# A nanobody against a Corynebacterium helix-turn-helix protein

The target is a helix-turn-helix domain-containing protein from Corynebacterium.

Target sequence: MTTYYMTKDVADIFGIQVSDVAYWCRAGHLKAMPRTSPGQPWRIPKSEVERLAEEGLPPSRRTLERP

Starting nanobody, numbered, like the target, sequentially from its first residue: DVQLVESGGGLVQAGGSLRLSCAASGFTFSTYLMYWGRQAPGKGREWVSGINKRGDSTAYASSVKGRFTISRDNAKNTLYLQMNNLKPEDTALYYCVKFTLYWDEDTDRYKGDNYWGQGTQVTVSS

Here is the predicted structure of the unmutated complex.
């Protein structure tokens, strides 16, 4: 396993904003590689890109429960 | 052969509501992740909301959370977007989007392949 995707790469793949992808990493909705410092970029495994495409995008940062 | 036809747009006052529909044909609708996208005048395309194959997992851009609701009816091959509490900044051409993940052999990486419909115009006046 040598291929990682940055937040911009994932955003480009799915046509979404980088900030949403970064949020998913911080919130644990995307299982990025562990970071050793807060400034390190998120590294997203290929398997998570495959999972997103197969199972759908994670919940939004602000999800309202509506009837 | 793939066809996505959006409808339900129009002119509405701020605070109003609209429901968009997208009729899909030429592919097995129930096996694809679907999106709504939009493009405001003079701006790039923006992802708005997405829904998984079964319709039981949904996601929204932060700008529309709590106001928009995506849904799908796989028996009718139709995607929906319920838009409530509309604001002038929601003014845009709204597109139904079929998403496909493909492997790009030139870069040895996954890429997204998006098929966009023709769009339906939503104009929100204040």
């Amino acid at each position: 396993m040598t291929t990682y995707y940055m937040t911009k790469d994932v955003a480009d793949i799915f046509g979404i904003q980088v900030s949403d992808v970064a949020y998913w990493c911080r919130a644990g909705h995307l299982k990025a590689m562990p970071r050793t410092s807060p400034g390190q970029p998120w590294r997203i495994p290929k398997s998570e890109v495959e999972r997103l495409a197969e199972e759908g995008l994670p919940p939004s940062r602000r999800t309202l429960e509506r009837p | 052969d793939v066809q996505l036809v959006e409808s339900g747009g129009g002119l509405v006052q701020a605070g109003g509501s609209l429901r968009l529909s997208c009729a899909a044909s030429g592919f097995t609708f129930s096996t694809y992740l679907m999106y709504w996208g939009r493009q405001a005048p003079g701006k790039g395309r923006e992802w708005v909301s997405g829904i998984n194959k079964r319709g039981d997992s949904t996601a929204y851009a932060s700008s529309v959370k709590g106001r928009f609701t995506i849904s799908r009816d796989n028996a009718k091959n139709t995607l929906y977007l319920q838009m409530n509490n509309l604001k002038p900044e929601d003014t845009a051409l709204y597109y139904c989007v079929k998403f496909t993940l493909y492997w790009d052999e030139d870069t040895d990486r996954y890429k997204g392949d998006n098929y966009w419909g023709q769009g339906t115009q939503v104009t929100v006046s204040s």

Every structure and every verdict on binding below is computed; nothing here has been measured.

Trial 1. The swaps are K53R + Y110D. In the starting nanobody, Lys53 in CDR2 forms a salt bridge with target Glu54. Tyr110 in CDR3 packs on target Tyr5, Lys46, Val49 and Glu50, hydrogen-bonds to Glu50, and makes a backbone hydrogen bond to Tyr5. Carrying K53R + Y110D, the binder is predicted to be weaker than the incumbent, which stays as it was. The model gives no trustworthy placement for either new residue. Arginine keeps the positive charge at 53, whereas aspartate brings a negative charge close to Glu50, a likely source of repulsion, though the pair was not separated.

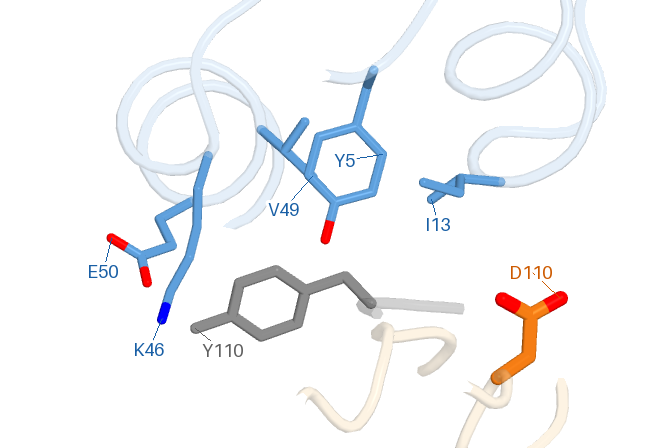
Y110D laid onto the earlier design's pose, near target Tyr5, Ile13, Lys46, Val49 and Glu50; the old side chain is gray, the new one orange and the target blue. Here and below, any dashes link polar atoms that lie close in one sampled model; the text follows the consensus of the predictions, so the two can differ.

Trial 2. The swaps are D56T + T107S. Asp56 lies in CDR2 and Thr107 in CDR3, and neither has a lasting contact with the target. Looking at D56T + T107S, the predicted binding verdict is neutral, and the incumbent is kept. Thr56 and Ser107 also stay clear of the target, so little at the interface would be expected to change.

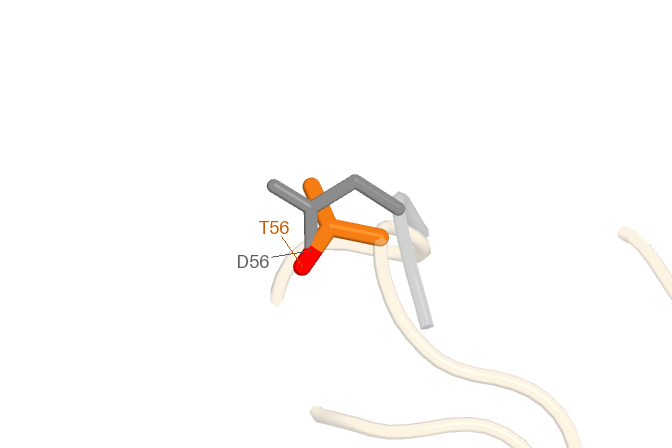
D56T, with no target residue close enough to be drawn.

Trial 3. The swaps are A59P + F99Y. Ala59 in CDR2 packs on target Leu57, and Phe99 in CDR3 packs on target Ile13, Phe14 and Ala53. The predicted effect of A59P + F99Y is that binding gets weaker, so neither swap is carried forward. The modelled complex is too uncertain to assign new contacts. Tyrosine keeps the aromatic ring but adds a polar hydroxyl in a mostly nonpolar setting, which may cost something; the stiffer proline at 59 is an equally open suspect.

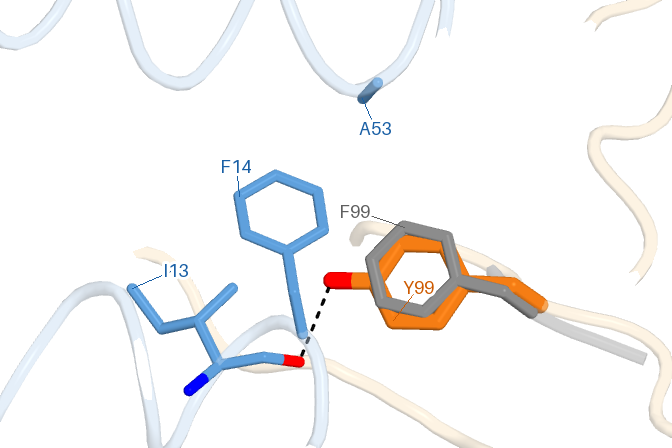
F99Y beside target Ile13, Phe14 and Ala53.

Trial 4. The swaps are S57T + L101P. Ser57 in CDR2 only grazes target Leu57, while Leu101 in CDR3 packs on target Val49 and Ala53. Computed for S57T + L101P: a predicted weakening of binding to the target, and the incumbent remains. Neither replacement can be placed with confidence. Proline is more rigid than leucine and may disturb the loop that presents this nonpolar contact, but S57T was not tested apart from it.

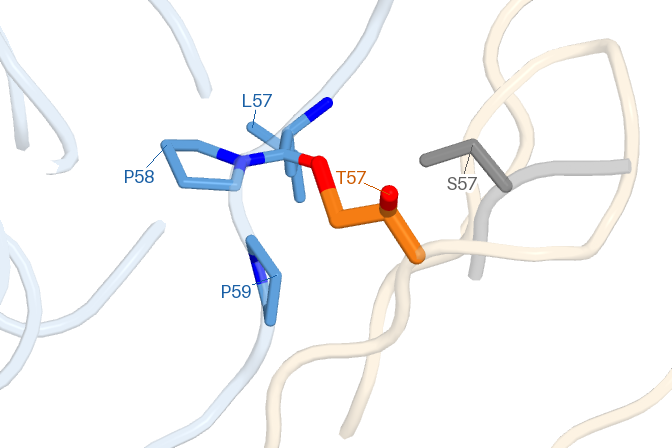
S57T near target Leu57, Pro58 and Pro59.

Trial 5. The swaps are L33K + D108L + Y110N. Leu33 in CDR1 packs on target Ala53 and Gly56. Asp108 in CDR3 makes only slight contact with target Thr3, and Tyr110 has the contacts with Tyr5, Lys46, Val49 and Glu50 described in the first trial. Carrying L33K + D108L + Y110N, the binder is predicted to be weaker than the incumbent, and all three swaps are dropped. No dependable pose emerges. Lysine puts a charge where leucine had met small, uncharged residues, one plausible cause among three swaps.

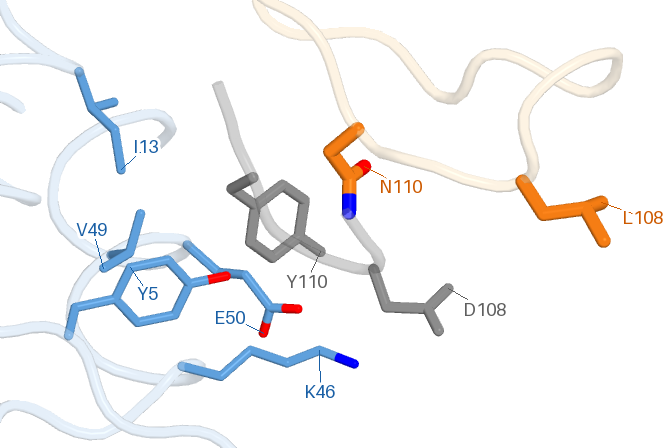
Y110N and D108L laid onto the earlier design's pose, near target Tyr5, Ile13, Lys46, Val49 and Glu50.

Trial 6. The swaps are K53V + D108S. Lys53 holds its salt bridge with target Glu54, and Asp108 has just its slight contact with Thr3. Looking at K53V + D108S, the predicted binding verdict is unfavorable, and the incumbent is unchanged. The new contacts cannot be read reliably. Valine has no charge with which to answer Glu54, so loss of the salt bridge is the likelier explanation, though not an isolated one.

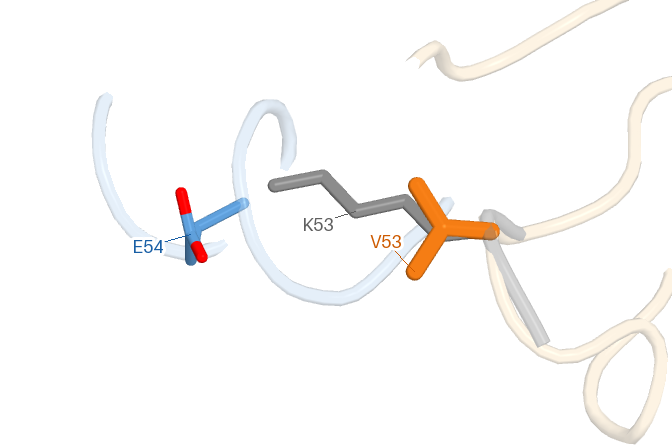
K53V laid onto the earlier design's pose, beside target Glu54.

Trial 7. The swaps are Y35W + G112W. Tyr35 in CDR1 packs on target Phe14 and its side chain hydrogen-bonds to that residue's backbone. Gly112 in CDR3 lightly touches target Ile13. The predicted effect of Y35W + G112W is that binding gets weaker, and the incumbent holds its place. The model does not settle on a credible arrangement. Tryptophan is far larger than glycine and may crowd the surface around Ile13, but the change at Tyr35 could contribute as well.

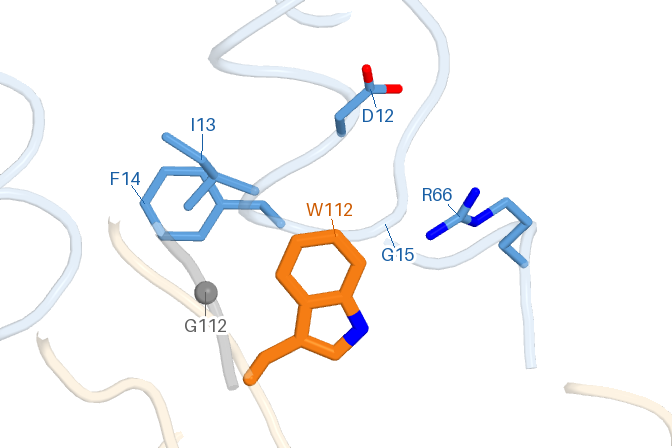
G112W near target Asp12, Ile13, Phe14, Gly15 and Arg66.

Trial 8. The swaps are L33F + N52H. Leu33 packs on target Ala53 and Gly56, while Asn52 in CDR2 makes marginal contact with target Glu55 and Gly56. Computed for L33F + N52H: binding to the target is expected to be weaker, with nothing carried forward. The positions of Phe33 and His52 remain unresolved. Both new side chains are bulkier than the old ones, so crowding is possible, but the trial cannot say at which position.

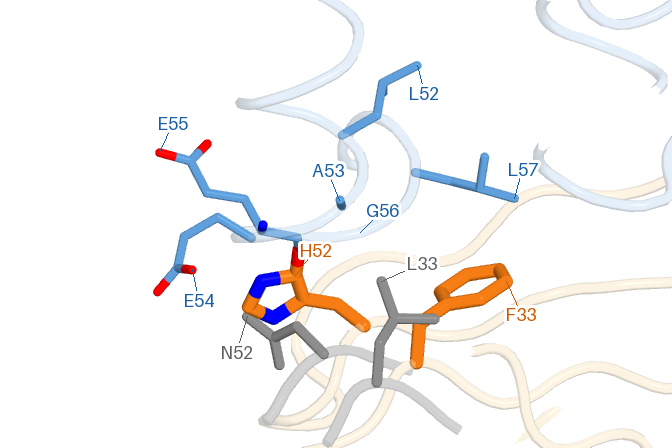
L33F and N52H near target Leu52, Ala53, Glu54, Glu55, Gly56 and Leu57.

Trial 9. The swap is L33M, alone. Leu33 still packs on target Ala53 and Gly56. Carrying L33M, the binder is predicted to be stronger than the incumbent, so Met33 is carried forward. It packs on the same two target residues. Methionine is nonpolar like leucine and more flexible, which may let it settle better, but the listed contacts themselves do not explain the gain.

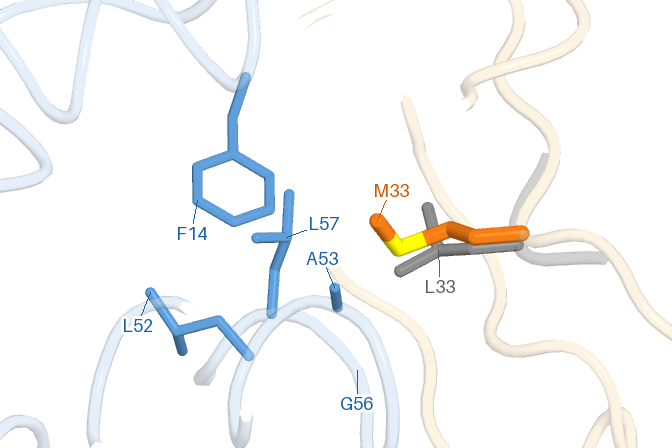
L33M near target Phe14, Leu52, Ala53, Gly56 and Leu57.

Trial 10. The swaps are E105S + Y110L. Glu105 in CDR3 has no steady target contact. Tyr110 packs on target Tyr5, Lys46, Val49 and Glu50, with a hydrogen bond to Glu50 and a backbone hydrogen bond to Tyr5. Looking at E105S + Y110L, the predicted binding verdict is favorable, and both swaps join Met33 in the incumbent. Leu110 keeps the packing and the backbone bond but gives up the bond to Glu50; Ser105 remains without contact, and the binder's Leu101 now also packs on Glu50. Nonpolar packing may compensate for the lost polar bond, though the pair leaves the credit shared.

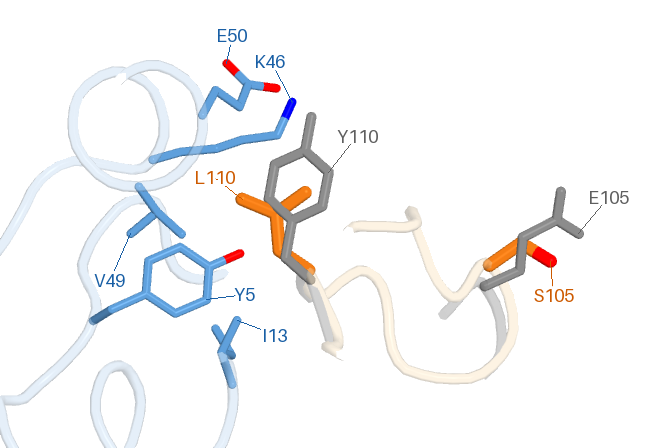
Y110L and E105S near target Tyr5, Ile13, Lys46, Val49 and Glu50.

Trial 11. The swap is F99L, alone. In the incumbent, Phe99 packs on target Ile13 and Phe14. The predicted effect of F99L is that binding gets much weaker, and Phe99 stays. No convincing pose shows where Leu99 would sit. Leucine is nonpolar too, so the missing aromatic ring is the natural suspect.

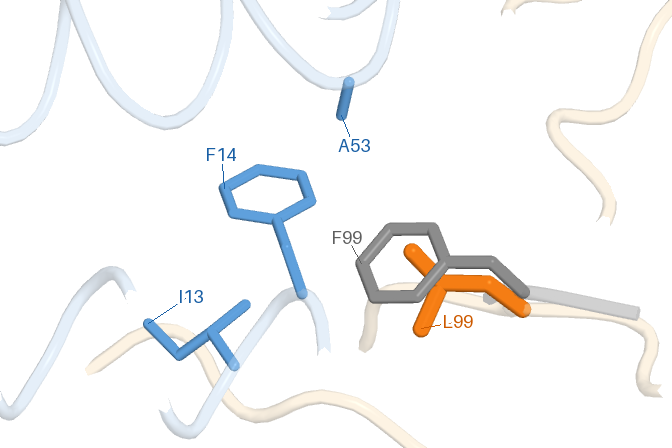
F99L near target Ile13, Phe14 and Ala53.

Trial 12. The swaps are F99M + L101F + G112F. Phe99 packs on target Ile13 and Phe14, Leu101 on Val49, Glu50 and Ala53, and Gly112 lightly touches Ile13. Computed for F99M + L101F + G112F: binding to the target is predicted to be much weaker, and the incumbent is retained. The modelled complex is not secure enough to yield new contacts. Methionine again removes the ring at 99, while the other two swaps add bulk; the three effects cannot be separated.

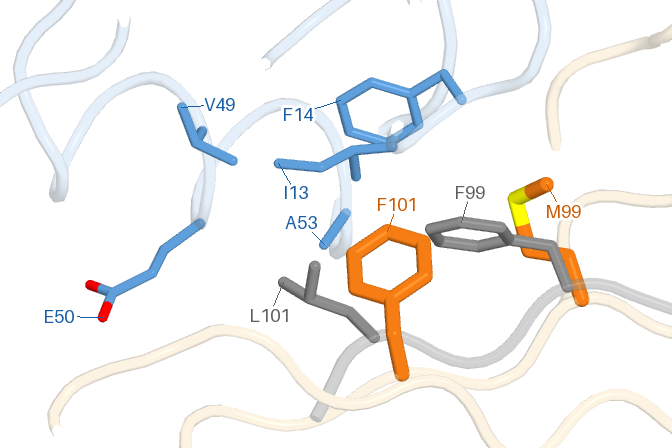
L101F and F99M near target Ile13, Phe14, Val49, Glu50 and Ala53.

Trial 13. The swaps are A59N + G112P. Ala59 packs on target Leu57, and Gly112 has its slight contact with Ile13. Carrying A59N + G112P, the binder is predicted to be weaker than the incumbent, and neither swap is kept. Here the contacts can be read: Asn59 still packs on Leu57, Pro112 now packs on Ile13, and the binder's Arg109 gains Thr3. Yet Met33 loses Ala53, and Trp47, a framework residue, loses both Ile16 and Leu57. The lost nonpolar packing probably outweighs the local gains.

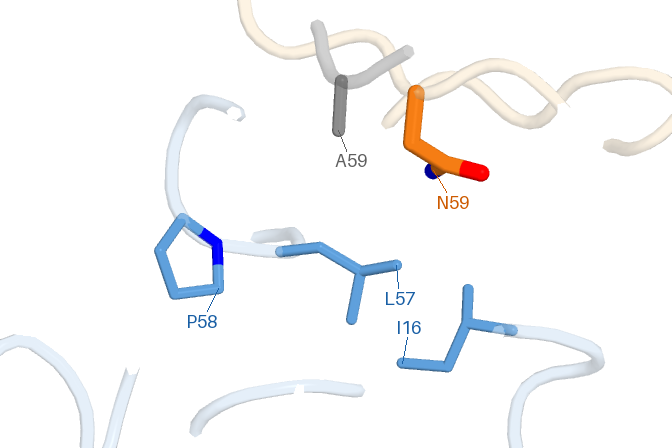
A59N near target Ile16, Leu57 and Pro58.

Trial 14. The swaps are S57N + G112S + D113Y. Ser57 now hydrogen-bonds through its side chain to the backbone of target Leu57, Gly112 lightly touches Ile13, and Asp113 in CDR3 has no steady contact. Looking at S57N + G112S + D113Y, the predicted binding verdict is favorable, and all three swaps enter the incumbent. Asn57 keeps the bond to Leu57 and also packs on Gly56. Ser112 packs on Ile13 and its side chain hydrogen-bonds to that residue's backbone, while Tyr113 makes no steady contact. In exchange, Tyr35 loses its contacts with Phe14, and Lys65 its packing on Arg62. The new contacts may repay those losses, but no single swap can claim the gain.

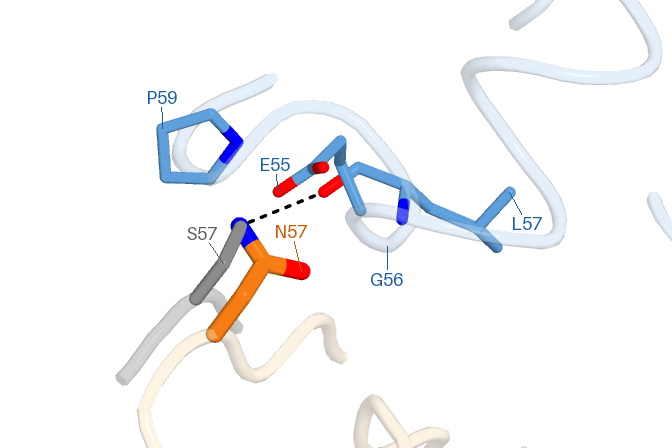
S57N near target Glu55, Gly56, Leu57 and Pro59.

Trial 15. The swaps are N57L + T58I + L110F. Asn57 packs on target Gly56 and hydrogen-bonds to the backbone of Leu57, Thr58 in CDR2 has no steady contact, and Leu110 packs on Tyr5, Lys46, Val49 and Glu50 with its backbone bond to Tyr5. The predicted effect of N57L + T58I + L110F is that binding gets much weaker, and the incumbent stands. None of the new residues can be located reliably. A leucine side chain cannot make the hydrogen bond that Asn57 made, one probable loss among three swaps not tested separately.

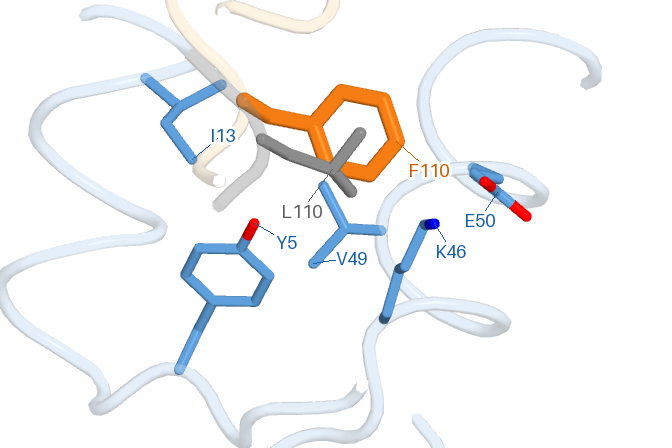
L110F near target Tyr5, Ile13, Lys46, Val49 and Glu50.

Trial 16. The swap is T107S, alone. Thr107 has no steady contact with the target. Computed for T107S: binding is predicted to be essentially unaltered, and the incumbent keeps Thr107. Ser107 makes no steady contact either. Ala59 no longer packs on Leu57 in this model, but the verdict does not shift with it. One small polar residue replacing another away from the interface would be expected to matter little.

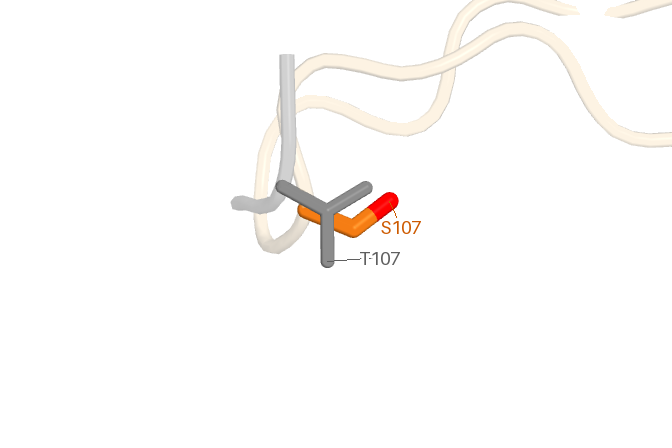
T107S, with no target residue close enough to be drawn.

The overall best is the design from trial 14, carrying L33M, S57N, E105S, Y110L, G112S and D113Y. It is predicted to bind far better than the starting nanobody, with moderate confidence in its interface.

Final nanobody: DVQLVESGGGLVQAGGSLRLSCAASGFTFSTYMMYWGRQAPGKGREWVSGINKRGDNTAYASSVKGRFTISRDNAKNTLYLQMNNLKPEDTALYYCVKFTLYWDSDTDRLKSYNYWGQGTQVTVSS

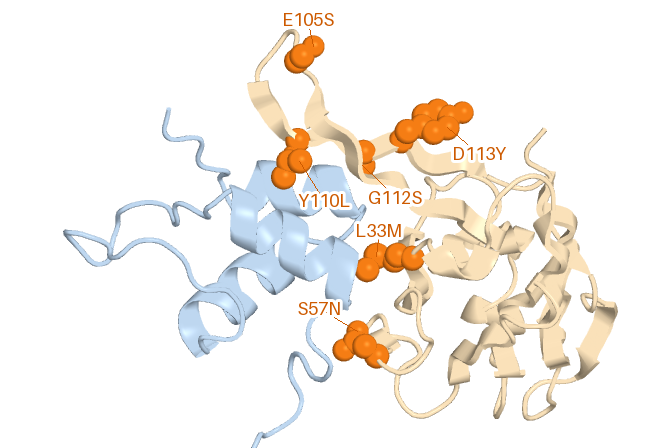
The whole final complex, target pale blue and binder pale orange, with the side chains that differ from the start as orange spheres.

What this target wants from a binder, as far as the predictions go, is a nonpolar core with charged and polar contacts around it. Position 99 favors phenylalanine against Ile13 and Phe14: leucine alone is predicted to be sharply worse, and tyrosine and methionine fare badly in combinations. Position 33 favors a flexible nonpolar side chain near Ala53 and Gly56; methionine is the one swap there supported on its own, while lysine and phenylalanine appear only in losing groups. At 110, leucine is favored over tyrosine, with its partner E105S sharing the credit; aspartate, asparagine and phenylalanine all sit in combinations that score no gain. Leucine at 101 is best left alone, since proline and phenylalanine both came with predicted losses.

Around that core, Lys53 is worth keeping opposite Glu54, though neither of its replacements was tested alone. Asparagine at 57 and serine at 112 offer hydrogen bonds to the target's backbone and are favored as a group with Tyr113. Bulky residues or proline at 112, and proline or asparagine at 59, are better avoided, with the same caution about shared blame. Trp47, Trp103 and Arg109, the last pairing with Asp9, also contact the target in the final model, but they were never varied, so their importance is inferred from contacts alone.